Mutating a minibinder against a Corynebacterium DUF3817 domain-containing protein

Target sequence: MTQPQPIKVHPERQRRVRIALNFFSVTAWATGVMLLALCTRMVFDYLTPVEIPQWAEYIGRVHGWVYMVFVISSFMLGLRARWEPKVWVITALCGVVPFLSFYVEKKRREEVVKRFQLDSMPA

Starting binder, 64 residues: PSAEEMREEVRERAKEVAETVGKGADKVLKENGDNPFVVEFVGHVVGDVTGMLILMQIVVDLMQ

Here is the predicted structure of the unmutated complex.
Amino acid sequence: MTQPQPIKVHPERQRRVRIALNFFSVTAWATGVMLLALCTRMVFDYLTPVEIPQWAEYIGRVHGWVYMVFVISSFMLGLRARWEPKVWVITALCGVVPFLSFYVEKKRREEVVKRFQLDSMPA
Amino acid sequence: PSAEEMREEVRERAKEVAETVGKGADKVLKENGDNPFVVEFVGHVVGDVTGMLILMQIVVDLMQ
Repeated sequence: MTQPQPIKVHPERQRRVRIALNFFSVTAWATGVMLLALCTRMVFDYLTPVEIPQWAEYIGRVHGWVYMVFVISSFMLGLRARWEPKVWVITALCGVVPFLSFYVEKKRREEVVKRFQLDSMPA
Repeated sequence: PSAEEMREEVRERAKEVAETVGKGADKVLKENGDNPFVVEFVGHVVGDVTGMLILMQIVVDLMQ
């Protein structure tokens, strides 16, 4: 009797996918954190009498650059994971919404880990 | 076949997103245009989405 086992994934492809996934995860978290920082600055600036330091005005500019890196990282992961184009568009768009980027990152990471058997890689 | 299909799919999705975000931003600003918090927040969202759509078009156009 033969066991019905899944198709093996080459270790080199697993490594490439893992690297792309790590890059995506880091940039997704950086994007979400910078978005929360931007929202916090805006709350203090408009809703309290607290005077905002001049460097805090750059938070939005930094977030924009981090978000663009996140869009590229999601493309790189999508190519290696063979995502449909709409998955890429939706994933990148979710990075604009507070907290949603963290949820989407978790969901995509879980899908990629299972699909490419990354949890079976040696540490 | 994947590069041309990806390019066209991204173009169609970008058009839909641009229209949806543009209409949503216009409505919010008509109803809340006196609130500087809302104005800046909408500006941020529109800016991020616009940048995303431009970058996506550049990336897929570079695909051969």

The site on this DUF3817 protein is mostly helical and hydrophobic. At one end, target Met42, Val43 and Tyr46 lie beside the charged Arg41. The middle holds target His63, Tyr67 and the loop residue Val96, and the other end is a nonpolar patch formed by target Val71, Ile72, Phe75, Trp88, Val89, Ala92 and Leu93. The binder's second helix runs the length of the site, while its first helix mainly meets the stretch from target Pro85 to Leu93.

All complexes here are modelled, and all binding outcomes are predicted from them rather than measured. Mutations are always in the binder, and each round is compared with the reference, the best design up to that point.

Round 1. Here glutamate 9 to lysine and methionine 52 to arginine are examined. Predicted binding is greatly diminished. In the reference, binder Glu9 on the first helix touches target Pro85, and binder Met52 on the second sits among target Tyr67, Val71, Ala92 and Leu93. The variant cannot be placed reliably on the target. Burying an arginine's charge in that nonpolar patch is a likely cost, though the lysine may contribute.

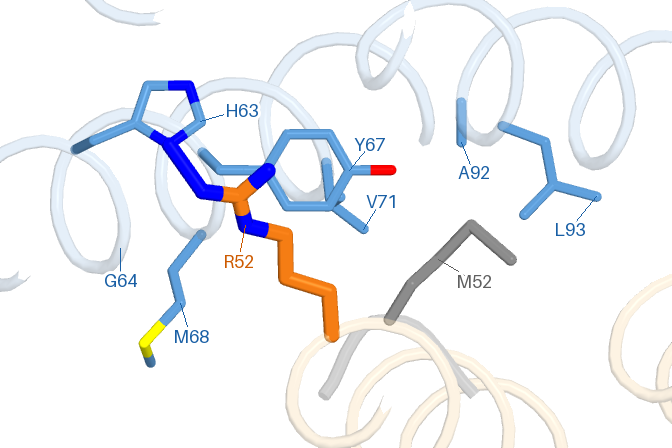
Methionine 52 to arginine, with the old side chain gray, the new one orange, and target residues including Tyr67, Val71, Ala92 and Leu93 blue. These views use one predicted model apiece and draw its polar contacts as dashes; a bond that most other predictions lack is treated as absent in the text.

Round 2. Bottom line on phenylalanine 37 to glutamate with leucine 55 to valine: much poorer predicted binding. Binder Phe37 covers target Met42, Val43 and Tyr46, while binder Leu55, farther along the second helix, meets target Met68, Val71 and Ile72. No dependable complex emerges for the variant. Adding charge at one hydrophobic contact and shortening the other may loosen both ends of the helix.

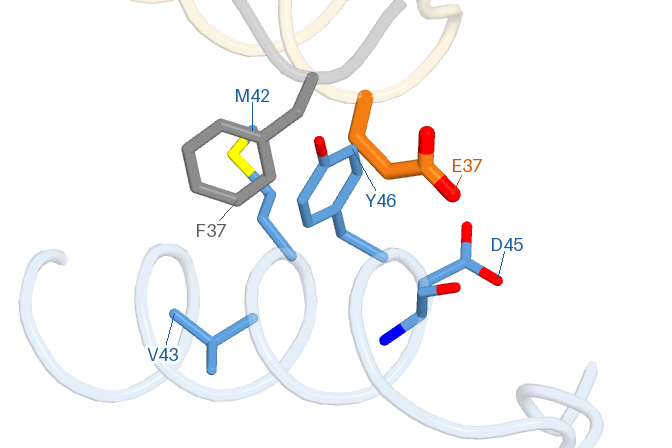
Phenylalanine 37 to glutamate, beside target Met42, Val43, Asp45 and Tyr46.

Round 3. Per the model, binding after phenylalanine 37 to leucine and glutamate 40 to aspartate stays about level with the reference. Binder Leu37 keeps target Met42 and Tyr46 and trades Val43 for Leu47. Binder Asp40, like the glutamate, forms a salt bridge to target Arg41 and a hydrogen bond to target Tyr46. Preserving the chemistry apparently makes this smaller pair tolerable, but it is not carried forward.

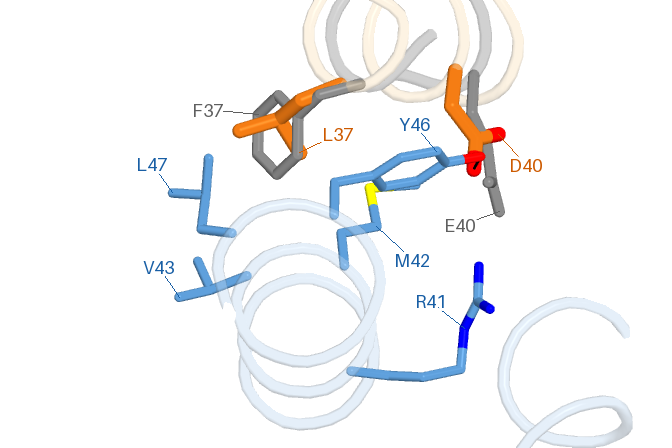
Phenylalanine 37 to leucine and glutamate 40 to aspartate, with target Arg41, Met42, Val43, Tyr46 and Leu47.

Round 4. With valine 45 to tryptophan and aspartate 48 to glutamate, the binder is expected to bind far less avidly. Binder Trp45 touches only target Val96, as the valine does. Binder Glu48 retains the hydrogen bond to target His63 but gives up the aspartate's packing against target Tyr67 and Val96, and binder Phe37 loses target Val43. The middle of the helix may sit too close to the target for this added bulk.

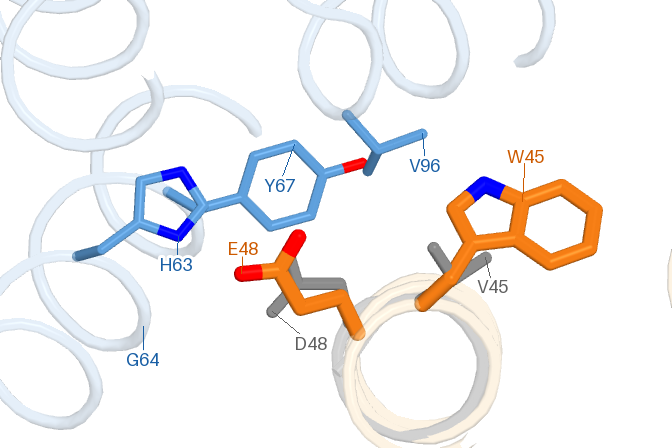
Valine 45 to tryptophan and aspartate 48 to glutamate, with target His63, Gly64, Tyr67 and Val96.

Round 5. Binding is examined for valine 10 to isoleucine with glutamate 40 to aspartate, and the computed result is a loss relative to the reference. Binder residue 10 switches from target Trp88 to Pro85, while binder Asp40 keeps the salt bridge and hydrogen bond. Binder Met52 exchanges target Tyr67 and Val71 for Val89, and binder Met56 also loses target Val71. Thinner packing there could explain the loss, but neither mutation can be singled out.

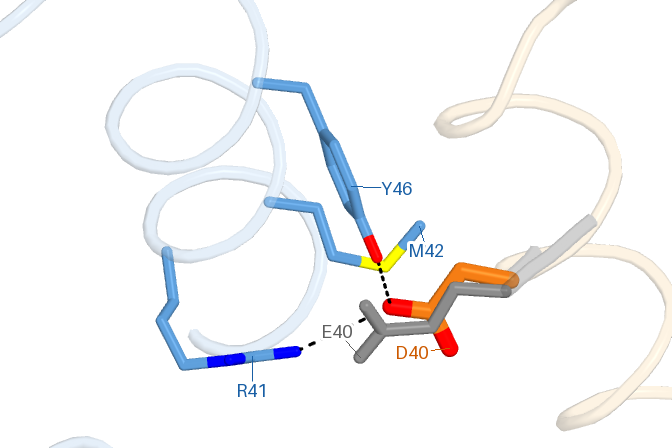
Glutamate 40 to aspartate, with target Arg41, Met42 and Tyr46.

Round 6. Here valine 10 to methionine and methionine 56 to tryptophan are examined. Modelled binding is diminished. Both new side chains keep target Trp88 and add Pro85, but binder residue 56 leaves target Val71. Binder His44 gains target Gly60, whereas binder Arg13, Met52 and Leu55 lose target Val89, Tyr67 and Ile72, respectively. Two larger residues converging on one spot may displace their neighbours.

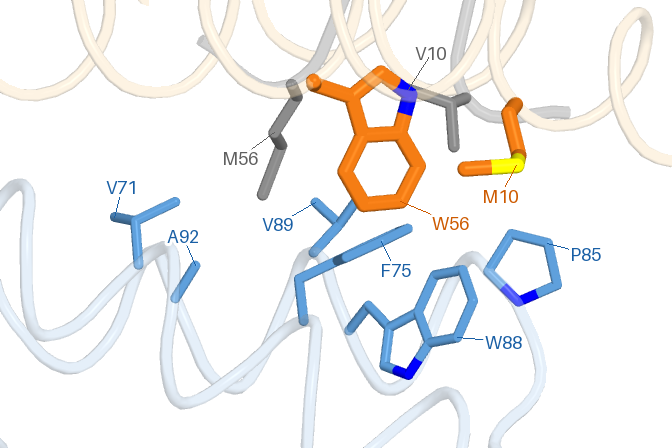
Valine 10 to methionine and methionine 56 to tryptophan, near target Val71, Pro85, Trp88 and Val89.

Round 7. Bottom line on histidine 44 to valine with valine 49 to tyrosine: far poorer predicted binding. Binder His44 lies against target Leu35 and Leu38 and hydrogen-bonds to target His63, and binder Val49 rests on target Leu93. The variant's placement is too uncertain to read contacts from. Valine cannot supply that hydrogen bond and tyrosine needs much more room, so either could be responsible.

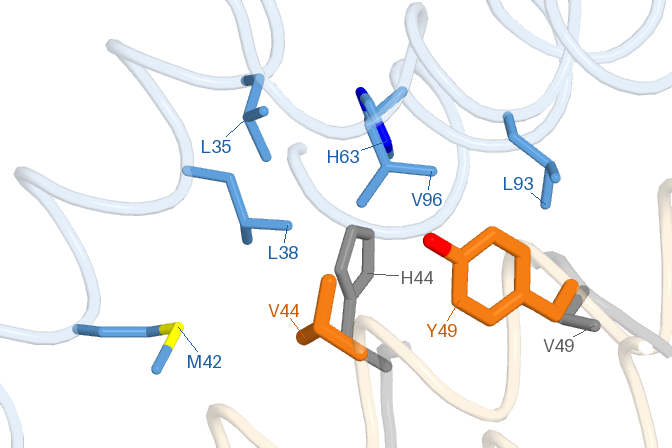
Histidine 44 to valine and valine 49 to tyrosine, near target Leu35, Leu38, His63 and Leu93.

Round 8. Per the model, binding after glutamate 40 to glycine and leucine 55 to aspartate moves sharply downward. No trustworthy binding mode is found. Glycine removes the side chain that engages target Arg41 and Tyr46, and it tends to destabilize helices. Aspartate would present a charge to target Met68, Val71 and Ile72, so both mutations are plausible liabilities.

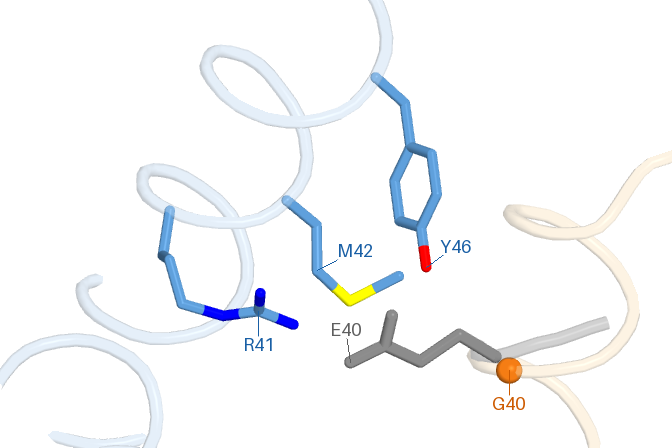
Glutamate 40 to glycine, with the variant laid onto the reference pose beside target Arg41, Met42 and Tyr46.

Round 9. With valine 60 to isoleucine and methionine 63 to phenylalanine, the binder is predicted to bind less avidly. Near the binder's C-terminus, residue 60 moves from target Trp88 to Phe75, and binder residue 63 keeps target Phe75 while adding Leu79. Leaving the tryptophan may matter, but the contacts do not clearly explain the decline.

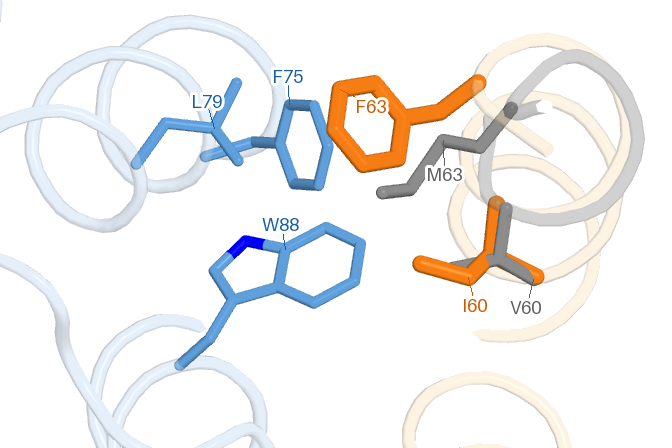
Valine 60 to isoleucine and methionine 63 to phenylalanine, with target Phe75, Leu79 and Trp88.

Round 10. Binding is examined for proline 36 to phenylalanine with phenylalanine 37 to methionine, and the computed result is a large loss. Both original residues lean on target Tyr46, and binder Phe37 also covers target Met42 and Val43. The variant does not dock convincingly. Since round 3 tolerates leucine at binder position 37, suspicion falls on losing the proline, which may shape the start of the helix, although neither mutation is tested alone.

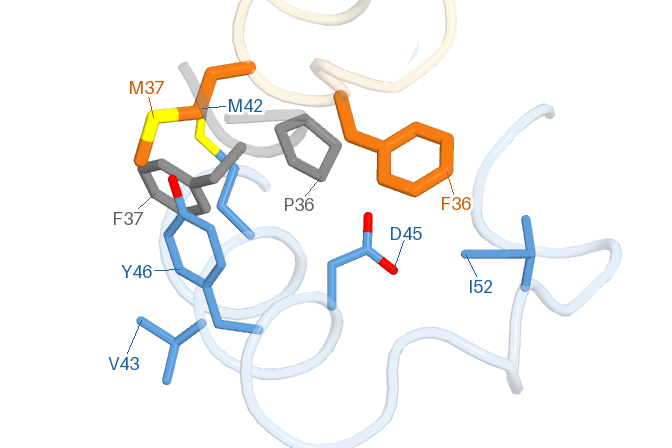
Proline 36 to phenylalanine and phenylalanine 37 to methionine, near target Met42, Val43 and Tyr46.

Round 11. Here aspartate 48 to arginine and leucine 55 to glycine are examined. Predicted binding is severely diminished. The model leaves the binder's position unresolved. A long cation probably fits poorly where compact binder Asp48 meets target His63, Tyr67 and Val96, and glycine offers no side chain to target Met68, Val71 and Ile72.

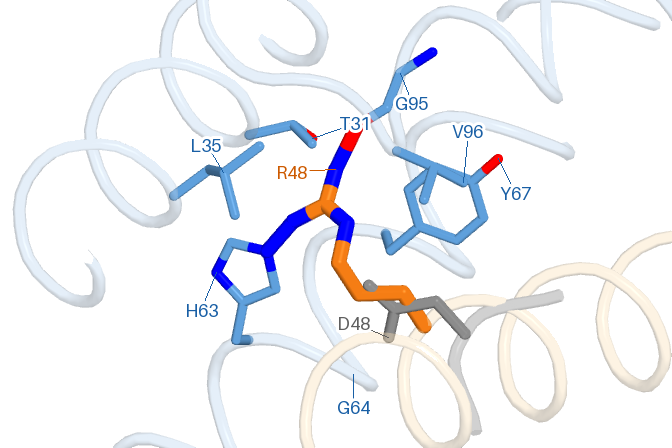
Aspartate 48 to arginine, near target Leu35, His63, Tyr67 and Val96.

Round 12. Bottom line on valine 10 to isoleucine with phenylalanine 41 to tyrosine: improved predicted binding. Binder Phe41 only grazes target Met42, whereas Tyr41 settles against target Met42 and Pro98 and hydrogen-bonds to the backbone of target Val96. Binder His44 gains target Gly60, and binder Leu55 loses target Met68. Binder Ile10 and Met52 change partners just as in round 5, where the outcome is a loss. This suggests, without isolating it, that the benefit comes from the tyrosine's hydroxyl anchoring the ring to the target loop. Both mutations enter the new reference.

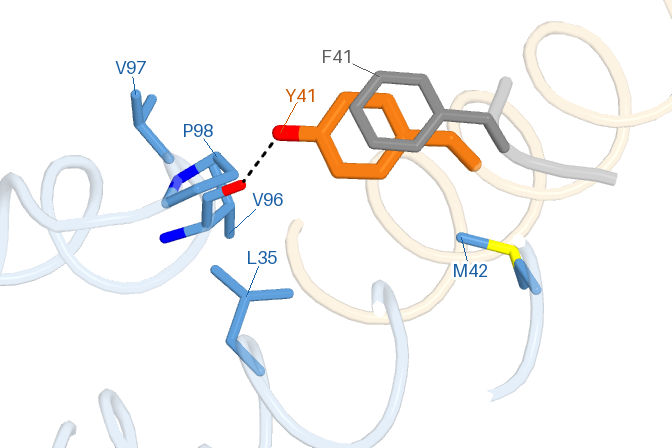
Phenylalanine 41 to tyrosine, with target Leu35, Met42, Val96, Val97 and Pro98.

Round 13. Per the model, binding after glutamate 9 to arginine and valine 45 to isoleucine moves downward from the new reference. Binder Glu9 lies near the like-charged target Glu84, so reversing its charge looks attractive, but the arginine makes no salt bridge and only brushes target Pro85. Binder Ile45, though larger than valine, nearly loses target Val96. The weaker packing seems to outweigh both the relief of repulsion and the return of binder Leu55 to target Met68.

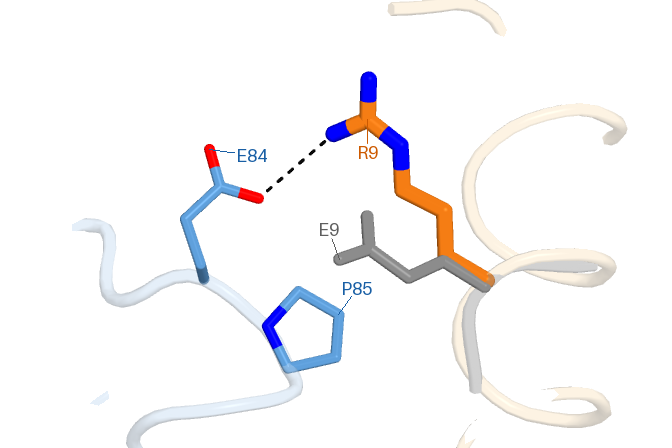
Glutamate 9 to arginine, with target Glu84 and Pro85.

Round 14. With valine 49 to methionine and methionine 56 to phenylalanine, the binder is expected to bind much less avidly. Binder Val49 skims target Leu93 in this reference, and Met49 engages both Leu93 and Val96 of the target. Binder residue 56, however, abandons target Trp88 and Val89 for Val71. Binder Met52 likewise moves from target Val89 to Val71, and binder Arg13 loses target Lys86. As in round 6, a rigid ring at position 56 may disturb packing that flexible methionine accommodates.

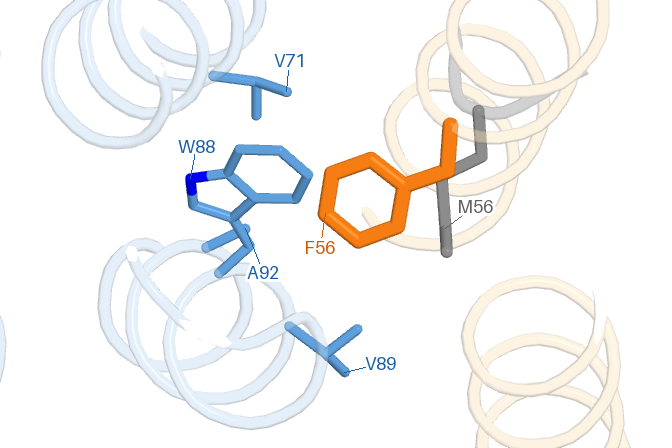
Methionine 56 to phenylalanine, with target Val71, Trp88, Val89 and Ala92.

Round 15. Binding is examined for arginine 13 to aspartate with glutamate 40 to tryptophan, and the predicted result is a steep loss. Binder Asp13 still touches target Lys86 and Val89. Binder Trp40 lies on target Leu38, Cys39 and Met42, forfeiting the polar bonds to target Arg41 and Tyr46. Its neighbours rearrange, with binder Tyr41 trading target Pro98 for Cys39. The new nonpolar contacts seem a poor substitute for the acid, although position 13 may share the blame.

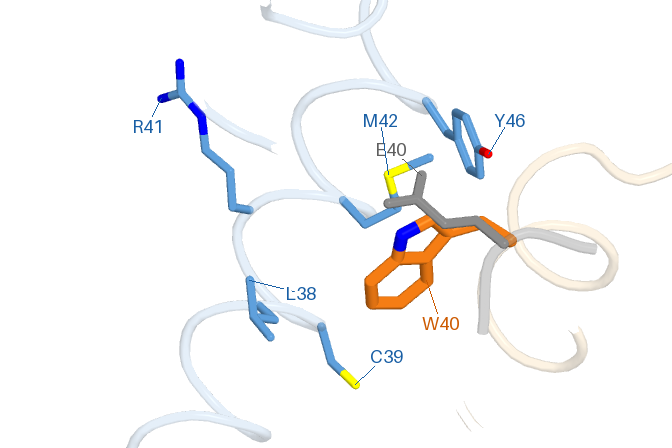
Glutamate 40 to tryptophan, with target Leu38, Cys39, Arg41, Met42 and Tyr46.

Round 16. Here methionine 52 to phenylalanine and leucine 55 to valine are examined. Computed binding is diminished. Binder Phe52 keeps target Val89, Ala92 and Leu93 and adds Val71 and Trp88, while binder Val55 holds target Val71 but loses Ile72. The ring may be crowded despite its extra contacts, or the shorter, less helix-friendly valine may cost more than the ring gains.

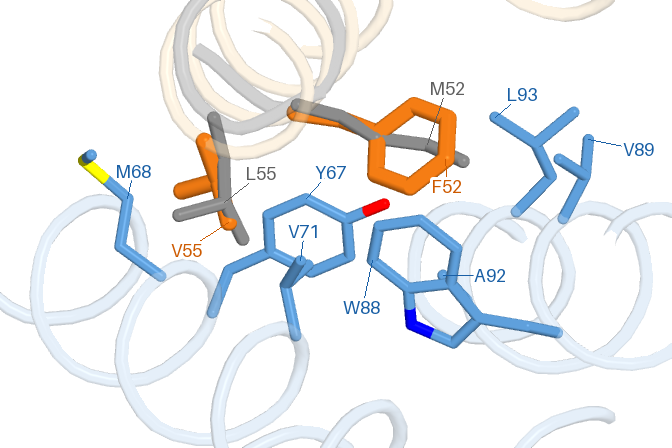
Methionine 52 to phenylalanine and leucine 55 to valine, near target Val71, Trp88, Val89, Ala92 and Leu93.

Round 17. Bottom line on arginine 13 to phenylalanine with glutamate 40 to aspartate: much poorer predicted binding. Binder Phe13 stays on target Lys86 and Val89, and binder Asp40 keeps its bonds to target Arg41 and Tyr46. Elsewhere, binder Val45 loses target Val96, binder Met52 swaps target Val89 for Val71, and binder Leu55 regains target Met68. These shifts do not readily explain so large a drop.

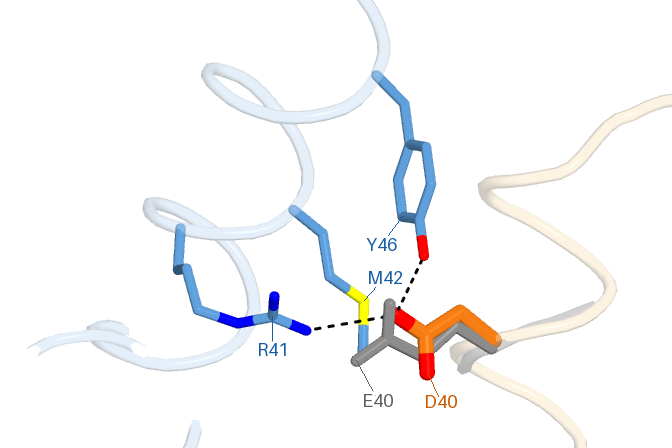
Glutamate 40 to aspartate, beside target Arg41, Met42 and Tyr46.

Round 18. Per the model, binding after methionine 52 to leucine and leucine 55 to phenylalanine moves upward. Binder Leu52 keeps target Ala92 and Leu93 and takes Val71 in place of Val89. Binder Phe55 retains target Val71 and Ile72 and extends to the rings of target Phe75 and Trp88. Set against round 16, this suggests that the patch prefers an aliphatic residue at binder position 52 and an aromatic one at 55, though the credit belongs to the pair. Both mutations are kept.

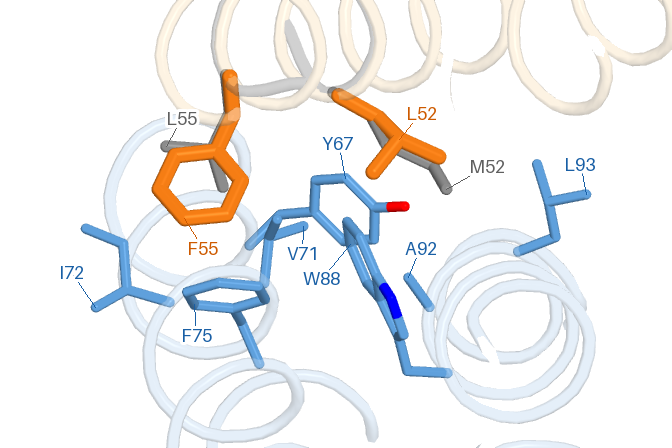
Methionine 52 to leucine and leucine 55 to phenylalanine, near target Val71, Ile72, Phe75, Trp88, Ala92 and Leu93.

The best design overall is that of round 18, carrying valine 10 to isoleucine, phenylalanine 41 to tyrosine, methionine 52 to leucine and leucine 55 to phenylalanine. It is predicted to bind far better than the start, and its interface is modelled with confidence.

Final binder: PSAEEMREEIRERAKEVAETVGKGADKVLKENGDNPFVVEYVGHVVGDVTGLLIFMQIVVDLMQ

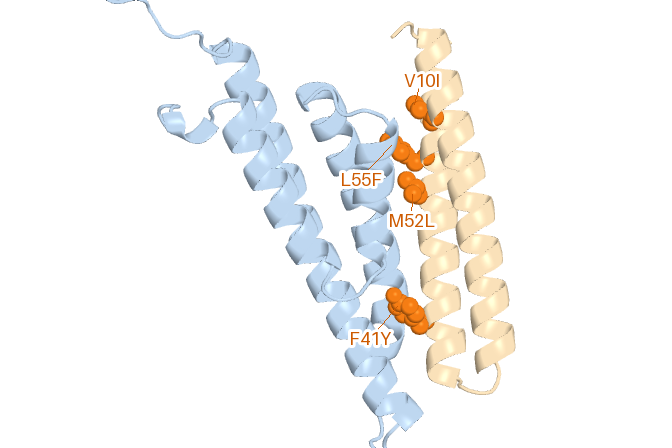
The final complex, with the target pale blue, the binder pale orange and the side chains that differ from the start as orange spheres.

The predictions favor a binder whose second helix carries the interface, using a hydrophobic face with a few well-placed polar groups. Because the mutations come in pairs, preferences at single positions remain inferences. At one end, the favored pattern is binder Pro36, a hydrophobic residue at 37, and an acid at 40, most safely glutamate, to engage target Arg41 and Tyr46. In the middle, it is binder Tyr41 bonding to the backbone of target Val96, binder His44 against target Leu38, small valines at binder positions 45 and 49, and compact binder Asp48 facing target His63. At the other end, it is binder Leu52, aromatic Phe55 and flexible Met56 on the patch around target Val71 and Trp88, supported from the first helix by binder Ile10 and Arg13.

The predictions disfavor charge at binder positions 37, 52 and 55, shorter side chains at 55, glycine along the helix, and extra bulk at 45, 48, 49, 56 or the pair at 60 and 63. A larger side chain that touches more of the target is no guarantee of better predicted binding: the enlargements kept at 41 and 55 both hold their existing partners while reaching chemically compatible new ones.